# Substitutions in a nanobody against a KOW domain-containing protein

The target is a KOW domain-containing protein from Eubacteriales: MDIGDRVTITNYGHIDNKNVRSRDKGTIVDIVEFKGMYSICVEVDRHIKGHNGNGRGKDGHCVWVSPKTLALEVKKDNKKKRYE

The starting nanobody, numbered sequentially along its chain: QVQLVESGGGLVQAGDSLRLSCAASGRTYGFPLMGWFRQALGKEREFVAVIFFEGDPTYYTDSVKGRFTISRDNAKNTVYLQMNSLKPEDTAVYYCARPLSMIVSTTNYFAKLPYWGQGTQVTVSS

Folding the sequences together gives this model.
């Protein structure tokens, strides 16, 4: 999983944001690792009353989740997205 | 800008307890984790404890296991470090930190926590 990957939220793990639903789609905008554990910031396509991903995503659309809650979307040959 | 404010330090005797607090201010509060680090005079800053906010898993450096407990209060956007059975070697400035929010290697993650608080002095006399 890399920044810019398209993902679908699955029905796993603890997700603090109560507006996120299984099968919500989003884009990975940040990844943090410490001591072999990962937290993934997803900018969800719809507004979820979330946060702005510490400035990495659209305000109201972001949530931090574990990798277990995500499935990479099967993509037709897509160029890597760039974030500034 | 996000600011981190540590409090709760002081001068205590060996065997005493202290509770440190770290409050995050500002409107950017979607951090995945926060950690405590410390720096003794003349030494490099070292990792003490970390808490991940999803599921509240915690990790401690070996020298503080069983004596220190990291916890959080989601409603206050605050992380605590309960320090029990303090020893003179715990004397240091204690910093809370949050990640830069970048992909980092596990071995270099400490260097990638650039948002530090101002620090709070803990002095443990023998």

Every structure and change in binding here comes from prediction, not measurement.

## E54S+S105K

In mutant E54S+S105K, predicted target binding is enhanced, and the variant becomes the incumbent, the design on which the next substitutions are made. In CDR2, E54 lies against target V65 and S66 and hydrogen-bonds to the S66 backbone. The shorter serine instead bonds to target S39 and rests against W64 and V65. The pose shifts, adding a backbone hydrogen bond between binder G30 and target N54. CDR3 position 105 has no lasting contact before or after, so serine is the likelier contributor, though it is not tested alone.

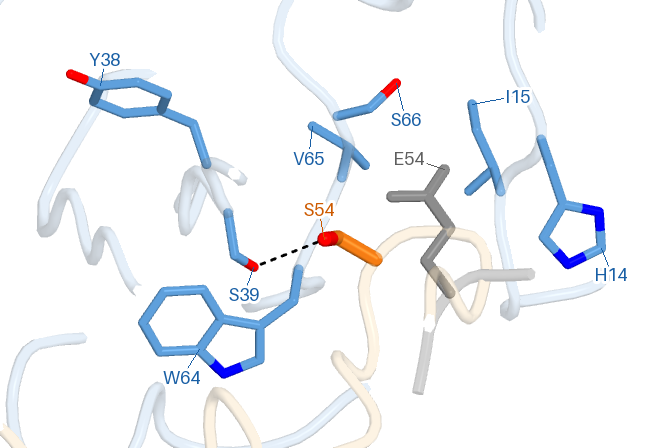
E54S, with the old side chain gray, the new one orange, and target residues including S39, W64, V65 and S66 blue. The close-ups each come from a single predicted structure, whose polar contacts are dashed; the text follows the consensus of the predictions, so the two can differ.

## Y29D+I103G

With Y29D+I103G, computed binding improves over the incumbent, and both substitutions are kept. In CDR1, aspartate leans on target H51 just as tyrosine does. In CDR3, I103 has no regular partner, and glycine only grazes target R56. The backbone bond between binder G30 and target N54 disappears, so the contacts do not explain the gain.

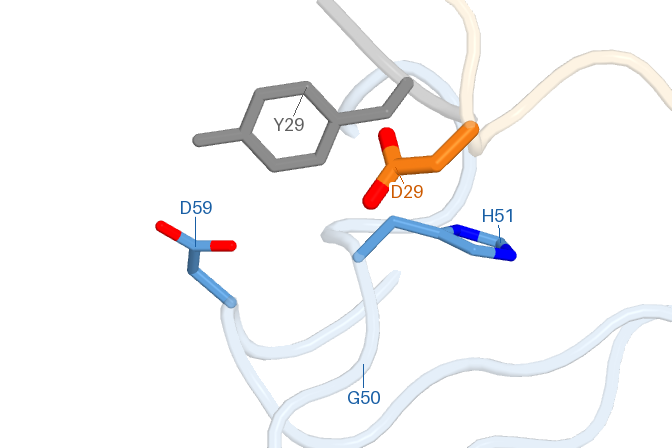
Y29D beside target G50, H51 and D59.

## P32M+S54F

Swapped into the incumbent, P32M+S54F severely impairs predicted binding and is dropped. In the incumbent, CDR1 residue P32 sits against target V32 and W64, while S54 now touches target V65 and bonds to the S66 backbone. The variant cannot be placed reliably on the target. Both new side chains are larger, so crowding is plausible, but remains an inference.

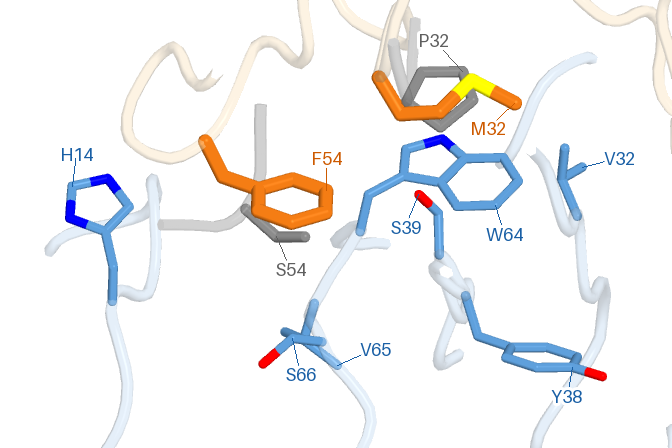
S54F and P32M with target V32, S39, W64, V65 and S66.

## T106P+N108K

The T106P+N108K variant should bind about as well as the incumbent, which stays. In CDR3, T106 shares a backbone hydrogen bond with target I31; proline, which has no amide hydrogen, simply rests against that residue. Position 108 only brushes target E33, even as a positively charged lysine. Binder S54 gains a bond to target S39, so small gains and losses may cancel.

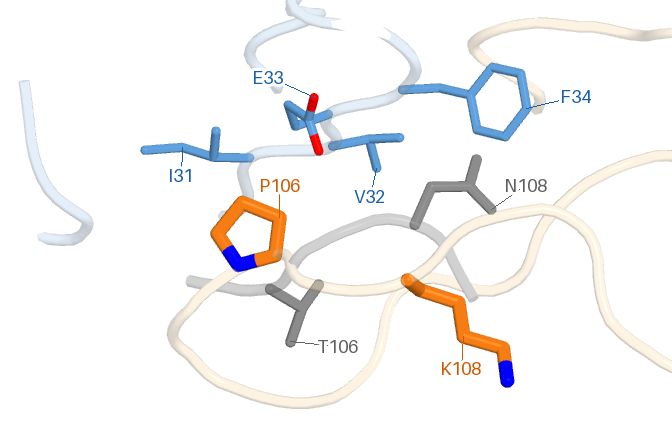
T106P and N108K near target I31, V32, E33 and F34.

## S54F+G103E

Set against the incumbent, S54F+G103E is inferior in modelled binding and is not kept. Phenylalanine spreads across target Y38, S39, V65 and S66, but gives up serine's hydrogen bond, and binder F52 loses touch with target Y38. E103 just skims target I31. The ring may displace its neighbour, a reminder that touching more residues need not mean a better fit.

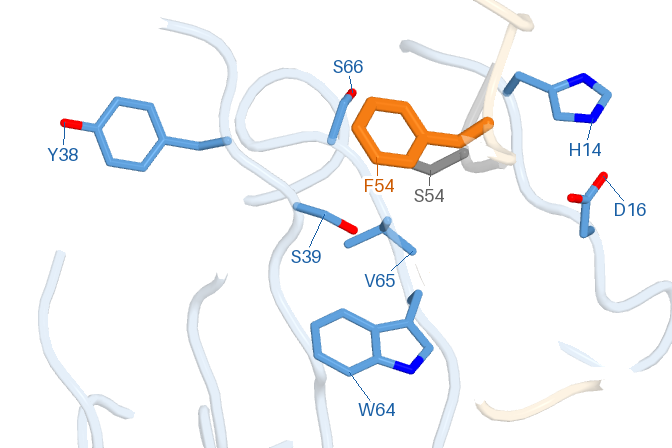
S54F among target Y38, S39, V65 and S66.

## R27L+S54Q+G55S

For mutant R27L+S54Q+G55S, predicted binding is greatly diminished, and the incumbent stands. Leucine removes the charge behind a salt bridge from CDR1 residue R27 to target D59. Glutamine lengthens the side chain beside target V65 and S66, and serine replaces a flexible glycine that lightly touches target H14. No dependable pose emerges, so the loss cannot be assigned among them.

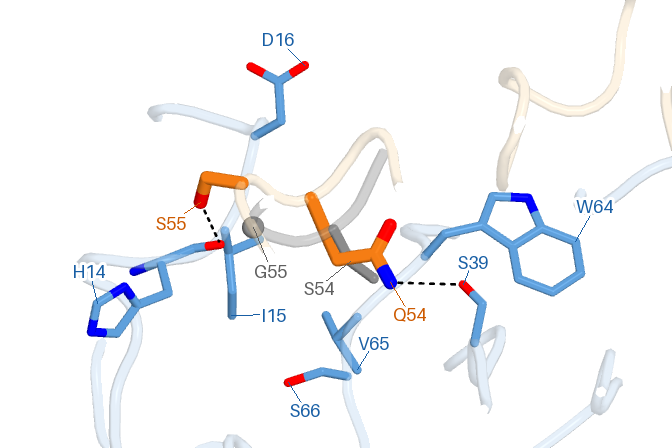
S54Q and G55S with target H14, S39, V65 and S66.

## S54Y+G55A+F110G

With S54Y+G55A+F110G, computed binding deteriorates versus the incumbent, and all three are discarded. Tyrosine bonds to the target Y38 backbone and covers S39, W64, V65 and S66, while A55 meets target H14. However, binder F52 again loses target Y38, and removing the CDR3 ring at 110 ends its contact with target F34. These lost aromatic contacts may outweigh the additions.

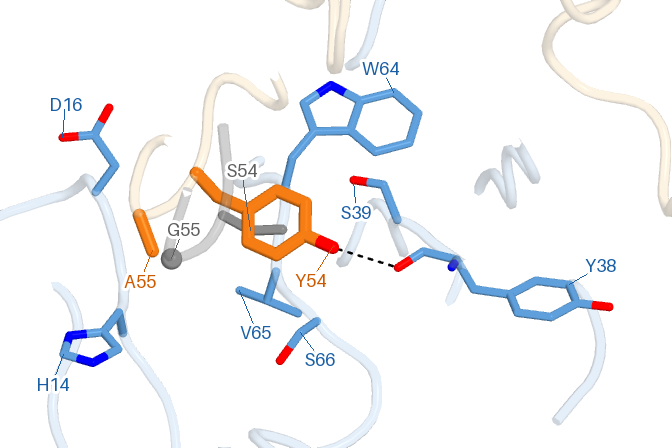
S54Y and G55A near target H14, Y38, S39 and W64.

## P32A+F52L+Y59W

Introduced into the incumbent, P32A+F52L+Y59W boosts predicted binding, and all three carry forward. Alanine keeps proline's contacts with target V32 and W64 and adds a backbone hydrogen bond to S39, plausibly through the amide hydrogen that proline lacks. In CDR2, L52 retains target M37 and Y38 but releases F34 and S39. W59 lies against target F34 and K35, where tyrosine meets K35 and M37.

Nearby, the binder F31 backbone bonds to target W64, and S54 bonds to target S39 and the Y38 backbone, although framework F47 loses target K35. Smaller residues at 32 and 52 may let the loops settle against the target's strands, but no single substitution can take the credit.

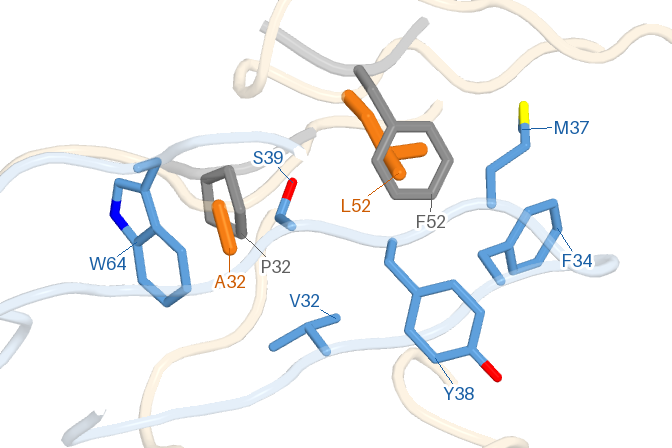
F52L and P32A with target V32, M37, Y38, S39 and W64.

## T106D+Y109W

The T106D+Y109W variant should bind about as tightly as the incumbent and is not adopted. T106, whose backbone now bonds to that of target E33, becomes an aspartate that hardly reaches E33. Y109 rests on target V32, whereas tryptophan only grazes F34, and binder L33 also loses V32. These losses leave the even outcome unexplained, unless the contacts contribute little.

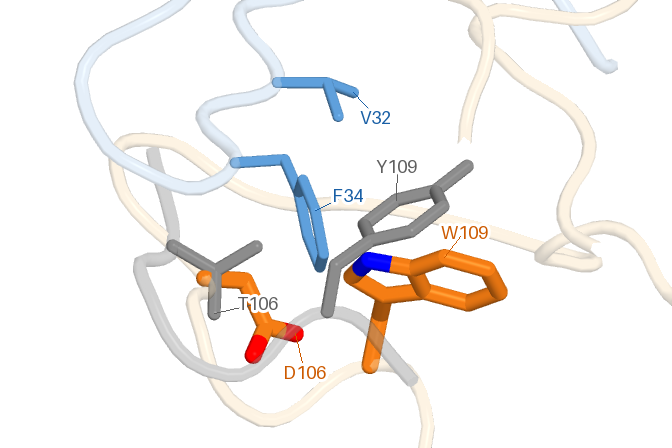
T106D and Y109W beside target V32 and F34.

## D29S+W59Y+M102G

Compared with the incumbent, D29S+W59Y+M102G shows inferior predicted binding and is set aside. Restoring tyrosine at 59 trades target F34 for M37 while keeping K35. In CDR3, glycine gives up methionine's contact with target D30 and makes a backbone bond to R56. S29 brushes target H51, which D29 does not consistently reach in this incumbent. Losing tryptophan's ring contact with F34 is a reasonable suspect, though it is not isolated.

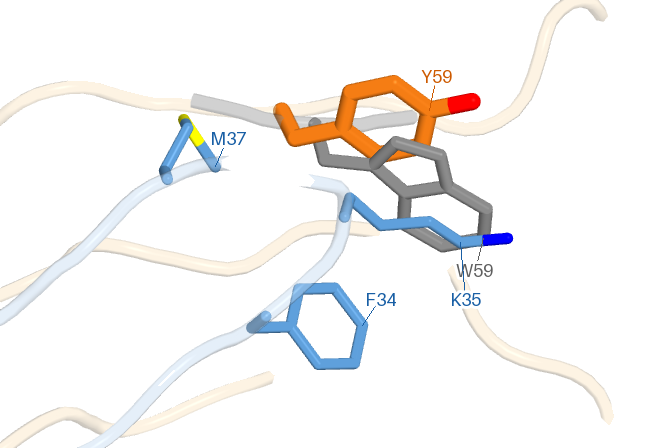
W59Y with target F34, K35 and M37.

## L52N+W59Q

In mutant L52N+W59Q, modelled binding is sharply diminished, so the incumbent remains. Asparagine bonds to target S39 but abandons M37 and Y38, and glutamine touches target M37 in place of F34 and K35. Binder F47 and V50 pick up target K35 and M37 respectively, yet binder P57 loses M37. The bonds from binder A32 to target S39 and from binder S54 to target Y38 also vanish. Polar amides appear to be poor replacements on this largely hydrophobic patch.

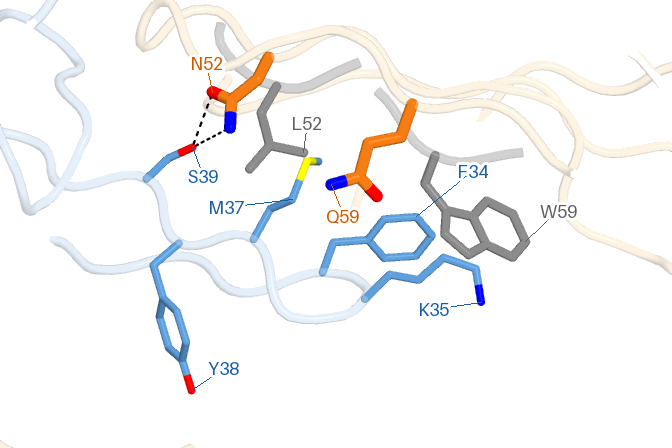
L52N and W59Q with target F34, K35, M37, Y38 and S39.

## V50A+F53Y+F110L

With V50A+F53Y+F110L, predicted binding deteriorates steeply versus the incumbent, and the variant is rejected. Binder V50 and F110 both press on target F34, and both shrink. F53, in glancing contact with target S39 and W64, gains a hydroxyl. Thinner packing around F34 or a poorly accommodated hydroxyl could be responsible, but there is no trustworthy pose to inspect.

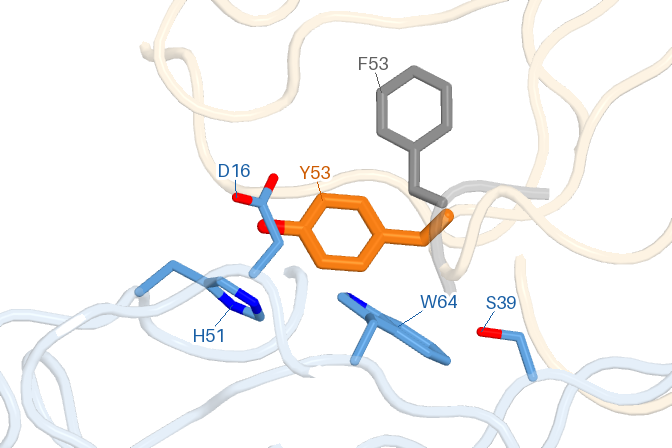
F53Y near target D16, S39, H51 and W64.

## A32V+Y109F

Placed in the incumbent, A32V+Y109F impairs computed binding and is not retained. The new valine still touches target V32 and W64, and F109 keeps tyrosine's contact with target V32. What disappears are the hydrogen bonds from binder positions 31, 32 and 54 to target W64, S39 and Y38 respectively, along with binder L33's contact with target V32. A branched side chain may hold the CDR1 backbone too far from its partners.

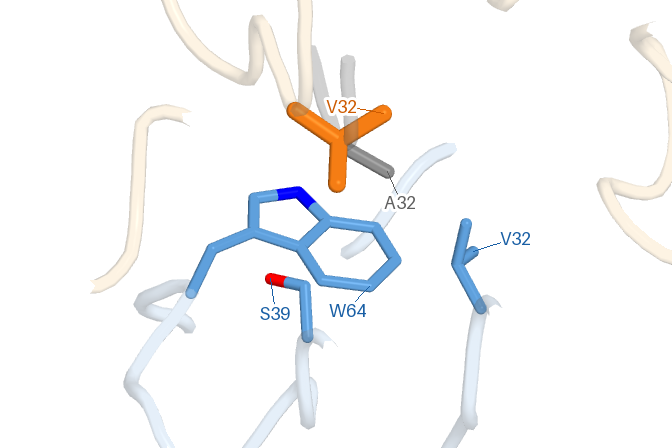
A32V beside target V32, S39 and W64.

## S54Y+Y109L

The S54Y+Y109L variant is expected to bind far less tightly than the incumbent and goes no further. Y54 lies against target W64 and V65 but makes neither of serine's bonds to Y38 and S39, and binder A32 loses its own bond to S39. At 109, leucine contacts target F34 instead of V32. Bulk at 54 again seems to disturb its surroundings, though leucine may share the blame.

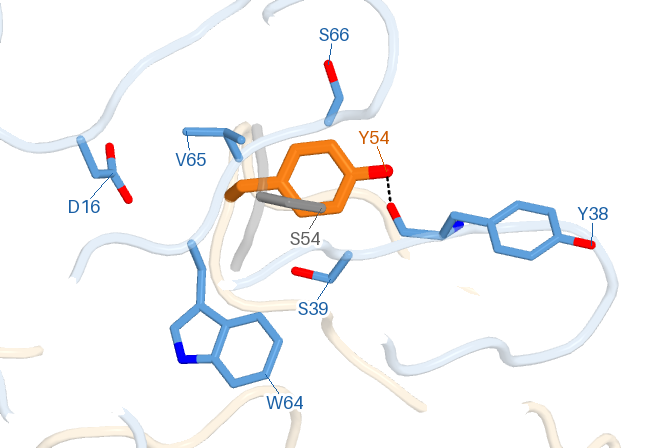
S54Y among target Y38, S39, W64 and V65.

## L100G+M102G

Set against the incumbent, L100G+M102G is superior in predicted binding and takes its place. In CDR3, L100 has no persistent contact, whereas glycine bonds through its backbone to target N54. G102 exchanges methionine's packing against target D30 for faint contacts with D30, N54 and R56. CDR1 also engages more: R27 meets target H51, G30 bonds to the target N54 backbone, and F31 rests against N54, although L33 loses target V32.

Removing bulk and adding flexibility may let both loops approach the target. M102G also appears in an earlier losing variant, which hints that L100G or the pairing matters.

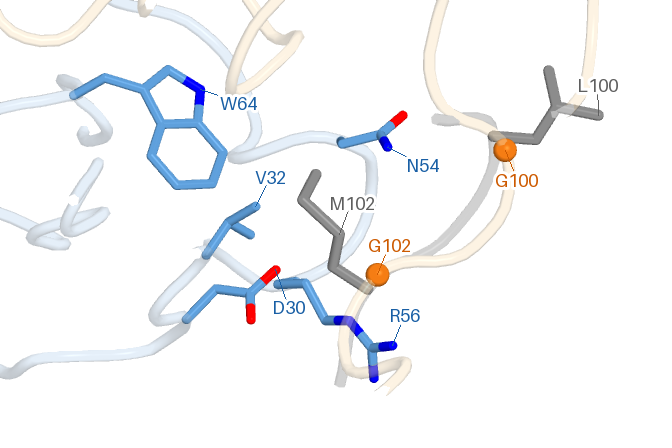
M102G and L100G with target D30, N54 and R56.

## D29N+S54T

For mutant D29N+S54T, predicted binding is greatly diminished, and neither substitution is kept. N29 preserves aspartate's contacts with target H51. Threonine still bonds to target S39, but loses the Y38 backbone bond and now touches S66. Binder A32 loses its bond to target S39, and Y109 its bond to the target K35 backbone, while R27 leaves target H51 for a salt bridge with D59. An extra methyl group may be enough to upset a close fit, although the lost charge at 29 could also matter.

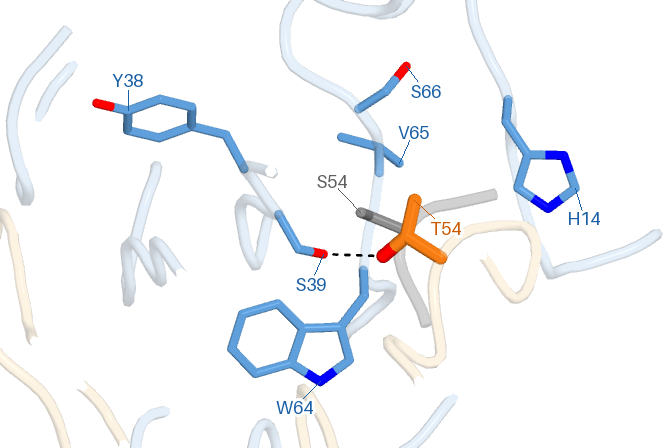
S54T with target Y38, S39, W64, V65 and S66.

## The final design

The best design carries Y29D+P32A+F52L+E54S+Y59W+L100G+M102G+I103G+S105K. It is predicted to bind far better than the starting nanobody, and its interface is modelled with confidence.

Its sequence is: QVQLVESGGGLVQAGDSLRLSCAASGRTDGFALMGWFRQALGKEREFVAVILFSGDPTWYTDSVKGRFTISRDNAKNTVYLQMNSLKPEDTAVYYCARPGSGGVKTTNYFAKLPYWGQGTQVTVSS

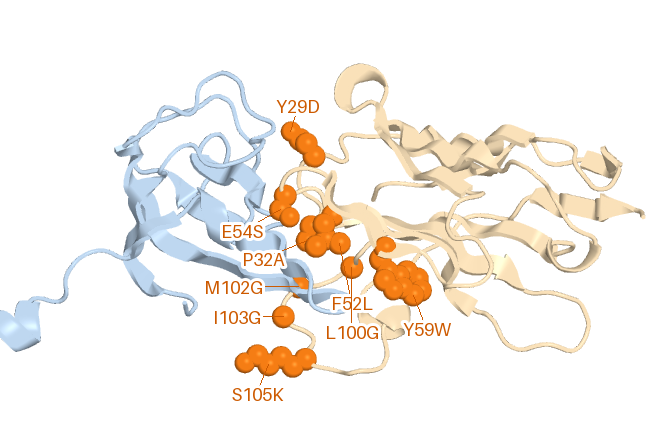
The final complex, with the target pale blue, the binder pale orange, and side chains that differ from the start as orange spheres.

## What this target wants from a binder

The predictions favor small residues facing target S39 and W64. Alanine at binder position 32 and serine at 54 support hydrogen bonds to S39 and the Y38 backbone, while the binder G30 and F31 backbones bond to W64. Every variant that replaces A32 or S54 with something larger fares worse, though always alongside other substitutions.

Around target F34, M37 and Y38, the predictions favor hydrophobic side chains. Binder L33, F47, V50, W59 and Y109 surround F34, L52 covers M37 and Y38, and P57 adds to the cover of M37. Variants with polar amides at 52 and 59, or smaller residues at 50 or 110, are disfavored.

Near target H51 and N54, the favored design relies heavily on backbone hydrogen bonds, from binder D29, G30 and G100, with glycines in CDR3 apparently making room. Salt bridges from binder R72 to target D16 and from K112 to target E33 complete the modelled interface, though no variant tests them. Overall, the predictions favor keeping the hydrophobic patch covered and avoiding bulk where the binder's backbone needs to come close.